The target was 7,8-dihydroneopterin aldolase from Bacteroidales.

Target sequence: MQIELKQMKFYAYHGVMEQERKVGNNFLVDIGLETDAEQSVISDDLSDTISYADVFQIVQAEMQIPSKLLEHVCGRIISAIHERWETQVRSVDVRLAKLNPPFGGDVKEAAVRIKRVFQSV

Starting nanobody, numbered sequentially rather than by an antibody scheme: QVQLVESGGGLVQAGGSLRLSCAASGRSISDLVMAWFRQAPGKEREFVAAVGYFGVTTYADSVKGRFTISRDNAKNTVFLQMNSLKPEDTAVYYCAAFDFVYVGYHPENADYWGQGTQVTVSS

The predicted pose of the binder on its target:
Amino acid sequence: MQIELKQMKFYAYHGVMEQERKVGNNFLVDIGLETDAEQSVISDDLSDTISYADVFQIVQAEMQIPSKLLEHVCGRIISAIHERWETQVRSVDVRLAKLNPPFGGDVKEAAVRIKRVFQSV
Amino acid sequence: QVQLVESGGGLVQAGGSLRLSCAASGRSISDLVMAWFRQAPGKEREFVAAVGYFGVTTYADSVKGRFTISRDNAKNTVFLQMNSLKPEDTAVYYCAAFDFVYVGYHPENADYWGQGTQVTVSS
Repeated sequence: MQIELKQMKFYAYHGVMEQERKVGNNFLVDIGLETDAEQSVISDDLSDTISYADVFQIVQAEMQIPSKLLEHVCGRIISAIHERWETQVRSVDVRLAKLNPPFGGDVKEAAVRIKRVFQSV
Repeated sequence: QVQLVESGGGLVQAGGSLRLSCAASGRSISDLVMAWFRQAPGKEREFVAAVGYFGVTTYADSVKGRFTISRDNAKNTVFLQMNSLKPEDTAVYYCAAFDFVYVGYHPENADYWGQGTQVTVSS
């Protein structure tokens, strides 16, 4: 089963340049989860599903901690999601985009995408 | 453009309850962070509560446990349920909207504002 959270908008302070970590920038986050737990498809039971609100709160917590590298932020998000649902999540796919990056050109976004696949327990 | 119109303010005795509404028009609130701020006479506008994606809420410490923010995206409306009201809650209450999720919600970062509704809590 694929669970998706798309186009979450954050104001955050990630960046290699010190000015970026002081001033901040607009970011978009996309999350994809693969899970084996299809119990909620059958049971309609909230305890059998991964809560979108809980996933968002993990992303928000990691986005609040500045990093220089976007891939480091992605790594923290992936690890936190996996630790929270260790037995249910087969993969986490994170895309983190910095909007209008300060490169001196007309660049709409600079993005990193990391997918990590985990063994079932 | 988003227009925000607050309603439901008024006079209430201490310990009473009020429910504020904020009707939005011009744009869906489904991808916005909706918030309430308040301003007492002679004070700066201060954060009260916010509700963002998937109904995730944040509250100022002074209102936590007494106030509840909620949203109805189908009606394009945000609510603030205020219970156990105190005289210190007397203020003009403003609806606000943010395009982005922030660590802290400050008035200078709000993208849209309502005109405000007066709440007066008598002792």

All structures and effects on binding described here were computed, and none has been tested by experiment.

Round 1 changed the nanobody's Tyr53 to Phe and Phe54 to Ile, both in CDR2, and predicted binding was far weaker than for the starting design. Tyr53 had rested against the target's Met8 and Phe56 and made a hydrogen bond to the backbone of Lys9. Phe54 had covered a largely hydrophobic patch formed by the target's Leu5, Tyr52, Ala53 and Phe56. The variant could not be placed reliably on the target. Losing the hydroxyl at one position and the ring at the other may both have mattered, and the starting design remained the incumbent.

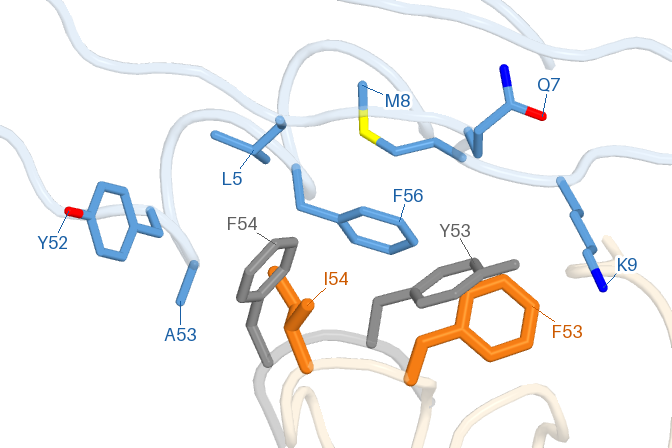
Tyr53 to Phe and Phe54 to Ile near the target's Met8, Lys9, Tyr52 and Phe56, with old side chains in gray, new ones in orange and target residues in blue. Here and below, any dashes link polar atoms that lie close in one sampled model; the text follows the consensus of the predictions, so the two can differ.

In round 2, Phe54 went to Arg and Val56 to Ser. Computed binding went down sharply. Val56, also in CDR2, had lain against Ala53, Phe56 and Gln57 on a target helix. No dependable complex emerged, plausibly because a charged side chain and a small polar one were poor covers for this mostly nonpolar surface. Neither was kept.

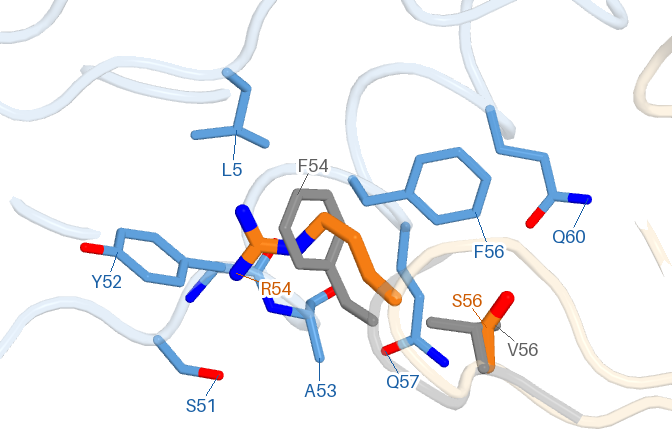
Phe54 to Arg and Val56 to Ser, laid onto the earlier design's pose, by the target's Leu5, Tyr52, Phe56 and Gln57.

Round 3 paired Thr58 to Asn in CDR2 with Phe100 to Trp in CDR3, a combination predicted to be about neutral. Thr58 had made no lasting contact, and Asn only grazed the target's Gln60. Trp100 kept the contacts of Phe with the target's Lys9, Phe10 and Asn26 and extended to Leu28 and Leu99, but the hydrogen bond from the nanobody's Tyr53 disappeared. The gain and the loss may have cancelled, and the incumbent stayed.

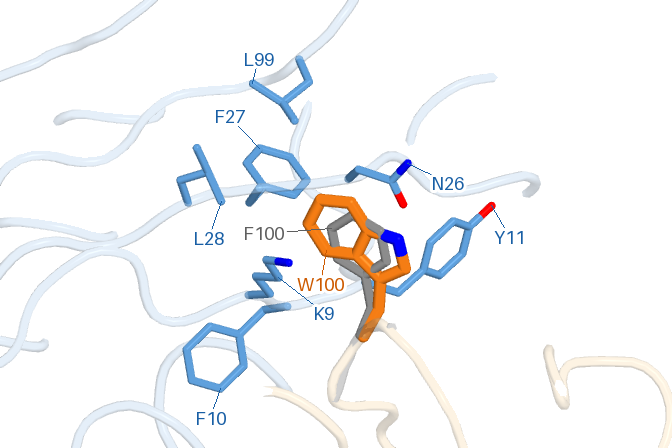
Phe100 to Trp among the target's Lys9, Phe10, Asn26, Leu28 and Leu99.

With Asp31 to Leu in CDR1 and Val101 to Ser in CDR3, the round 4 variant was predicted to bind much worse, and it was dropped. Asp31 had formed a salt bridge with the target's Lys9. Val101 had made backbone-to-backbone hydrogen bonds with Lys9 and Tyr11 on a target strand, while also lying against Lys9, Phe10, Phe56 and Gln60. The variant's position was uncertain. Leu cannot form a salt bridge, and Ser offers less nonpolar surface and favors an extended backbone less than Val, so either could have contributed.

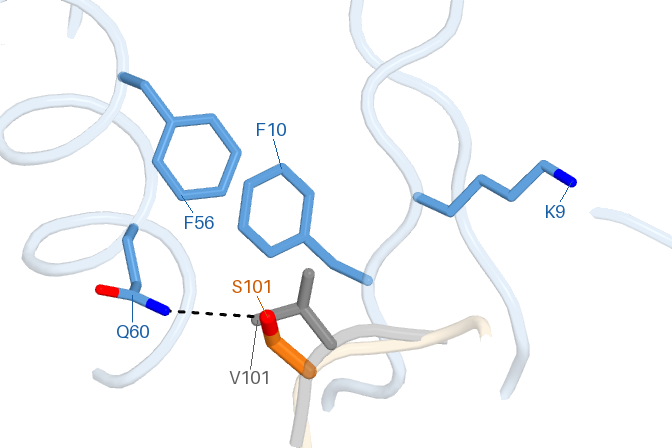
Val101 to Ser beside the target's Lys9, Phe10, Phe56 and Gln60.

Round 5 introduced Ile29 to Val in CDR1 and Asp99 to Glu in CDR3. Predicted binding was stronger, and this design became the incumbent. Position 29 had no stable contact with the target before or after. Asp99 had only brushed the target's Lys9, whereas Glu, longer by one methylene, formed a salt bridge with it. The extra reach was the likeliest explanation, although the two substitutions were not tried apart.

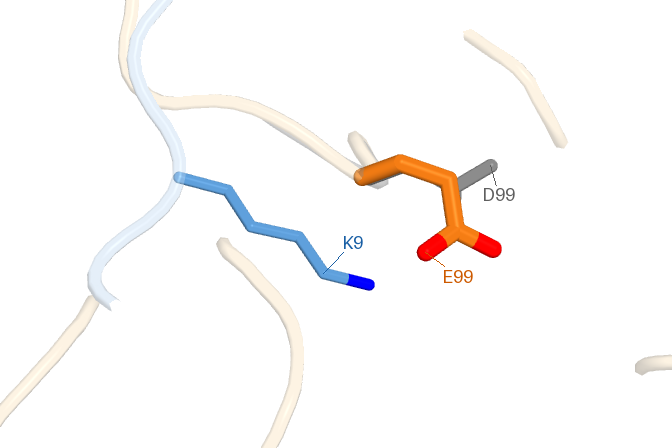
Asp99 to Glu next to the target's Lys9.

Val101 to Met and Tyr102 to Phe, neighbors in CDR3, made up round 6, and the result was far inferior to the new incumbent by the score. Val101 had been paired with the target strand and nestled against Phe10, Phe56 and Gln60, while Tyr102 had leaned on the target's Tyr11. The model gave no trustworthy arrangement for the variant. Long, flexible Met may have fitted poorly where compact Val had sat, though the loss of the Tyr hydroxyl could not be excluded as a cause. Both were discarded.

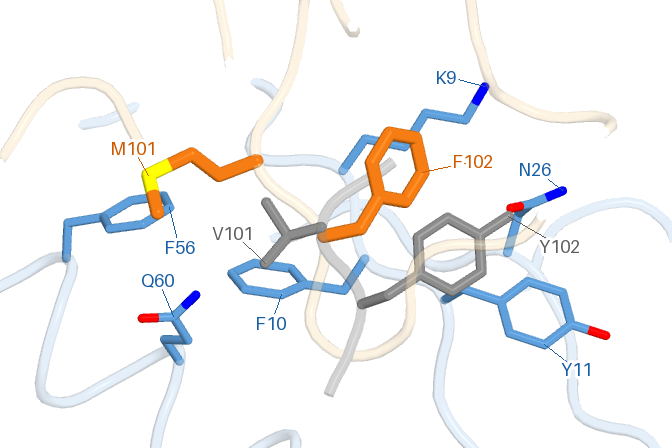
Val101 to Met and Tyr102 to Phe near the target's Phe10, Tyr11, Phe56 and Gln60.

Round 7 tried Val56 to Met with Val103 to Ala. The pair was predicted to be strongly deleterious and was not retained. Both valines had touched helical parts of the target, Val56 at Ala53, Phe56 and Gln57, and Val103, in CDR3, at Gln64. One side chain grew and the other shrank, and without a credible model of the complex their effects could not be separated.

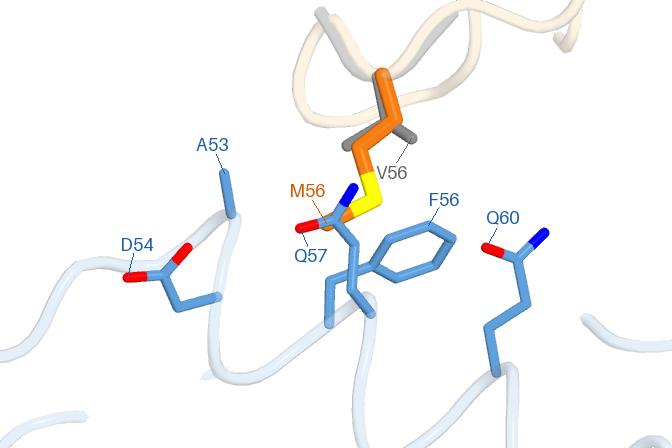
Val56 to Met, overlaid on the earlier design's pose, by the target's Ala53, Phe56 and Gln57.

Round 8 combined Phe54 to Val, Glu99 to Lys and Phe100 to Trp, and computed binding fell steeply. The incumbent's Phe100 lay against the target's Lys9, Phe10, Tyr11, Asn26 and Leu99; the variant had no well-defined placement. Trp100 had been tolerated in round 3, which cast more suspicion on the other substitutions. Val removed the ring from the hydrophobic patch, and Lys put a positive charge where Glu had paired with the target's Lys9. The incumbent was unchanged.

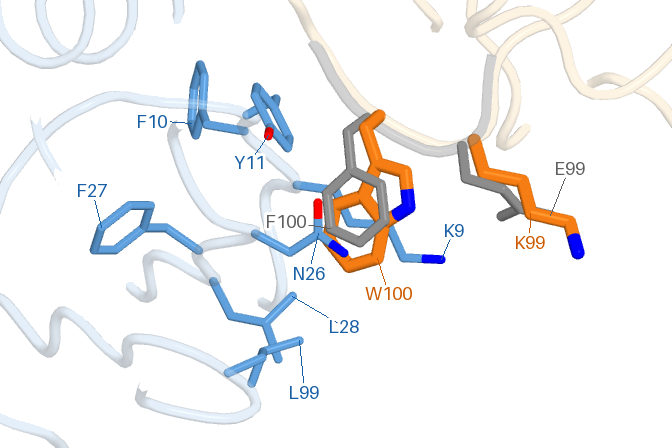
Glu99 to Lys and Phe100 to Trp near the target's Lys9, Phe10, Tyr11 and Asn26.

In round 9, Phe100 to Trp was accompanied by Tyr102 to Phe. This design was predicted to bind worse and was set aside. Trp100 gained the target's Leu28 but gave up Tyr11, which Phe102 still touched. Elsewhere, the nanobody's Tyr53 lost both its contact with Met8 and its hydrogen bond to Lys9, and Val101 gained contact with Lys9 while losing the target's Phe56. That hydrogen bond had also vanished in round 3, suggesting that the bulkier ring at 100 shifted the nanobody at the expense of CDR2.

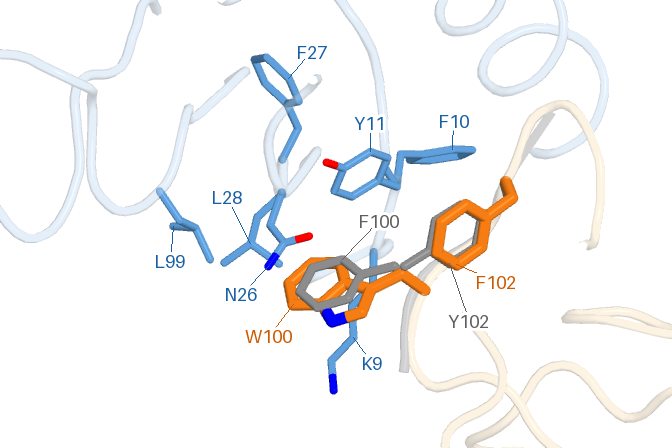
Phe100 to Trp and Tyr102 to Phe by the target's Lys9, Phe10, Tyr11 and Leu28.

Round 10 substituted Tyr102 to Trp and Val103 to Ala. By the score, the variant was much inferior, so the incumbent held. The original residues had met the target's Tyr11 and Gln64, respectively, and the new ones could not be located with any certainty. The contacts offered no clear explanation for so large a drop.

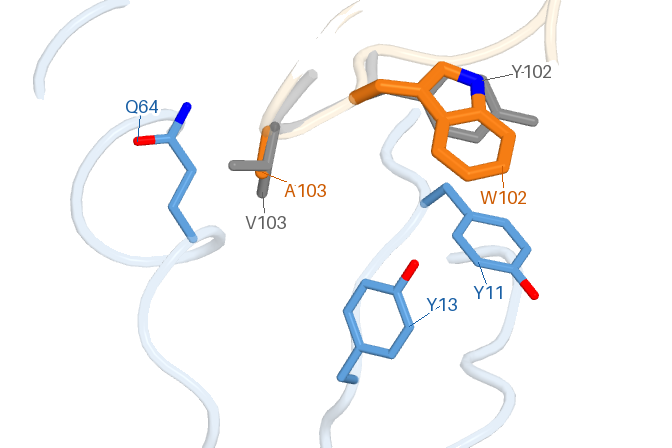
Tyr102 to Trp and Val103 to Ala near the target's Tyr11, Tyr13 and Gln64.

Phe100 to Ser and Tyr102 to Leu followed in round 11, where predicted binding was much weaker. Phe100 had spread over the target's strands, and both rings had touched its Tyr11. No convincing complex was found. Ser could cover little of that surface and Leu lacks a flat aromatic face, so lost packing was a reasonable inference. Neither was carried forward.

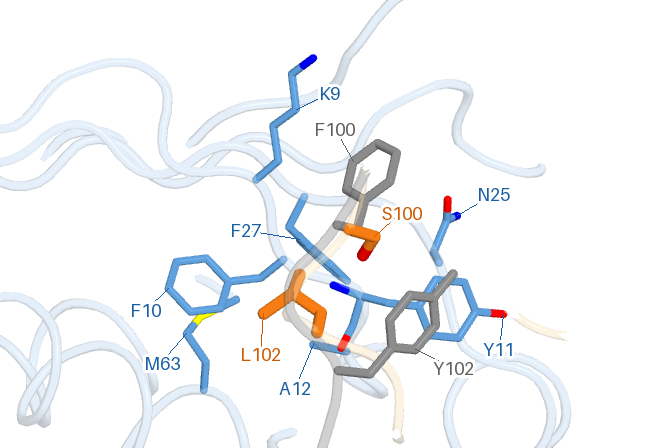
Phe100 to Ser and Tyr102 to Leu, placed on the earlier design's pose, near the target's Lys9, Phe10 and Tyr11.

Round 12 changed Phe54 to Asp and Val56 to Leu. The substitutions were predicted to be highly deleterious and were rejected. The old residues had shared the target's Ala53 and Phe56, and the variant's binding mode was unresolved. A carboxylate would be costly to bury there, and Leu has a different shape from Val. Variants carrying Ile, Arg, Val or Asp at 54 had now all fared badly, consistent with a need for the ring, though each carried other substitutions.

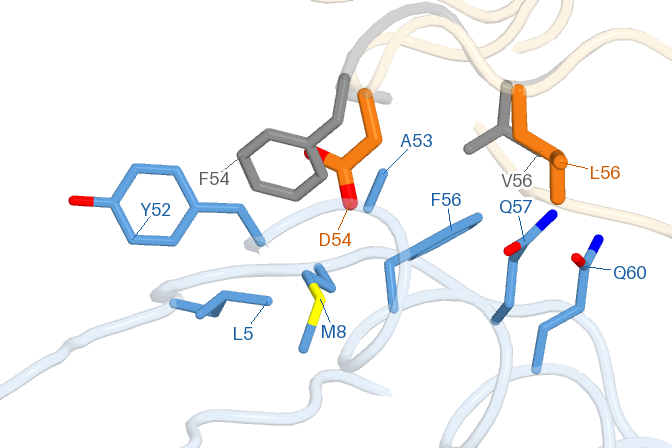
Phe54 to Asp and Val56 to Leu, superimposed on the earlier design's pose, by the target's Leu5, Tyr52, Ala53 and Phe56.

Round 13 brought together Phe100 to Trp, Tyr102 to Trp and Val103 to Ala. Computed binding went far down, and the incumbent stayed. The old side chains had run from the target's strands around Tyr11 to Gln64, but the variant could not be modelled there reliably. Adding Trp100 therefore did not rescue the pair from round 10.

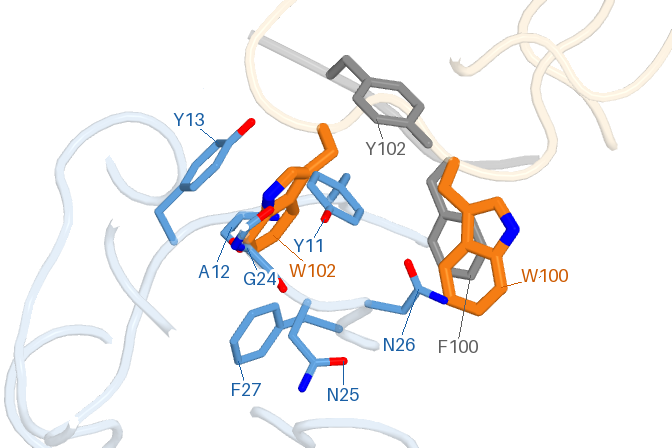
Phe100 to Trp and Tyr102 to Trp, laid onto the earlier design's pose, near the target's Tyr11, Tyr13 and Asn26.

For round 14, Tyr53 went to Met and Glu99 to Trp, giving a design predicted to bind far worse. Both original residues had engaged the target's Lys9, Tyr through its backbone and Glu through its charge. Met has no hydroxyl and Trp no charge, which probably explained why the variant lacked a settled position. It was not kept.

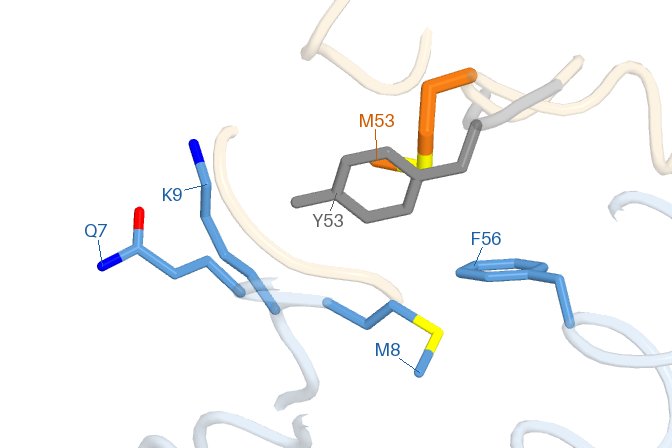
Tyr53 to Met by the target's Gln7, Met8, Lys9 and Phe56.

Round 15 made three CDR3 substitutions: Tyr102 to Trp, Val103 to Ala and Gly104 to Glu. The design was superior by the score and became the incumbent. Trp102 preserved the contact with the target's Tyr11, and Ala103 the one with Gln64. Only Glu104 distinguished this variant from that of round 10, so it accounted for the reversal, yet like Gly it made no persistent target contact. It may have restrained the loop or acted through its charge; the contacts did not show how.

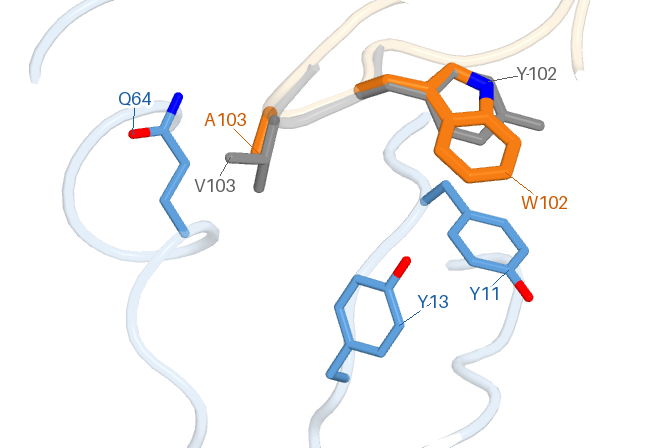
Tyr102 to Trp and Val103 to Ala beside the target's Tyr11, Tyr13 and Gln64.

In round 16, Val56 to Thr came with Glu99 to Gln, and predicted binding was far weaker than for that incumbent. Val56 had touched the target's Phe56 and Gln57, but Thr retained only Gln57. Gln99 merely skimmed the target's Lys9, with no salt bridge, and the nanobody's Tyr53 lost contact with Met8. Both substitutions roughly preserved shape, which suggested that nonpolar character at 56, negative charge at 99, or both were important. The pair was dropped.

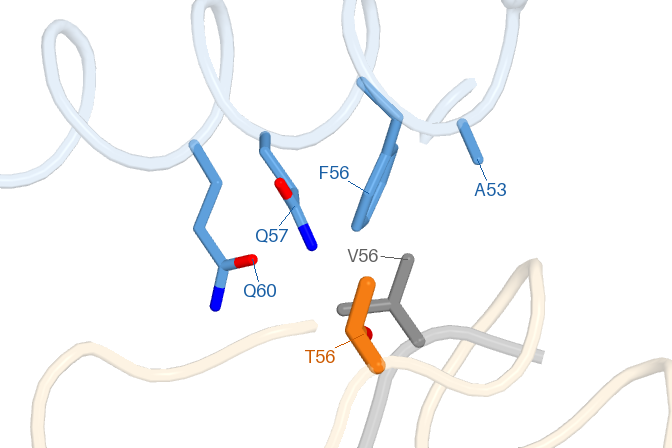
Val56 to Thr by the target's Ala53, Phe56, Gln57 and Gln60.

Round 17 changed Gly55 to Asp in CDR2 and Pro107 to Glu in CDR3. Computed binding went up, and both were kept. Neither position had a lasting target contact before or after, although the nanobody's Phe100 regained a contact with the target's Tyr11. Altered loop conformation or the added negative charge might have helped, but the contacts did not settle the cause or which substitution mattered.

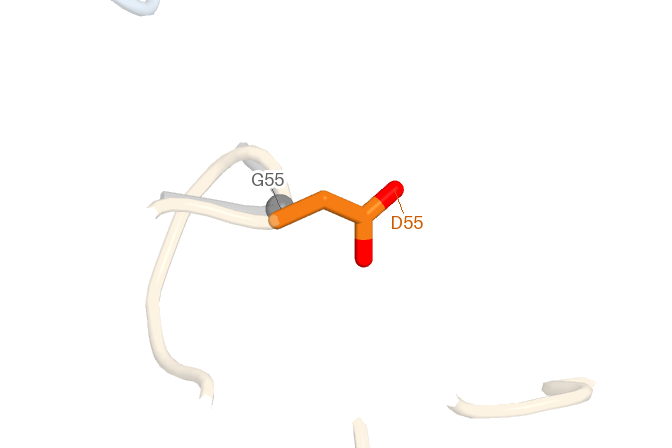
Gly55 to Asp, with no target residue close enough to be drawn.

The round 17 design was the best overall, with a confidently modelled interface and much stronger predicted binding than the start. It carried Ile29 to Val, Gly55 to Asp, Asp99 to Glu, Tyr102 to Trp, Val103 to Ala, Gly104 to Glu and Pro107 to Glu.

Final sequence: QVQLVESGGGLVQAGGSLRLSCAASGRSVSDLVMAWFRQAPGKEREFVAAVGYFDVTTYADSVKGRFTISRDNAKNTVFLQMNSLKPEDTAVYYCAAFEFVWAEYHEENADYWGQGTQVTVSS

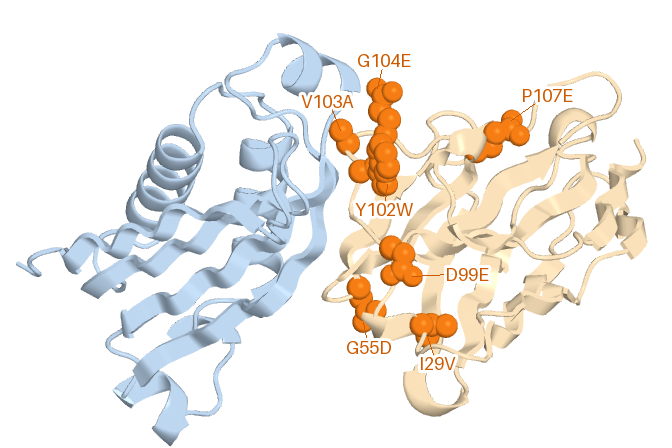
The whole final complex, with the target in pale blue, the nanobody in pale orange and side chains that differ from the start as orange spheres.

The predictions favored an interface carried by CDR2 and CDR3. In CDR2, they favored Tyr53 for its hydrogen bond to the target's Lys9 backbone, aromatic Phe54 over the target's Leu5, Tyr52, Ala53 and Phe56, and small, nonpolar Val56 against the helix. In CDR3, they favored Glu99 reaching the target's Lys9, Phe100 across the strands, compact Val101 pairing with the backbone of Lys9 and Tyr11, and an aromatic residue at 102 against Tyr11. Trp102 with Ala103 was favored only alongside Glu104. Acidic residues at 55, 104 and 107, outside the direct contacts, accompanied the later gains.

The predictions argued against removing the ring at 54 or 100, the hydroxyl at 53 or the negative charge at 99, and against polar or longer replacements for Val56 and Val101. Enlarging Phe100 to Trp brought no predicted benefit. Because substitutions were always made in groups, these preferences remained inferences about the individual positions.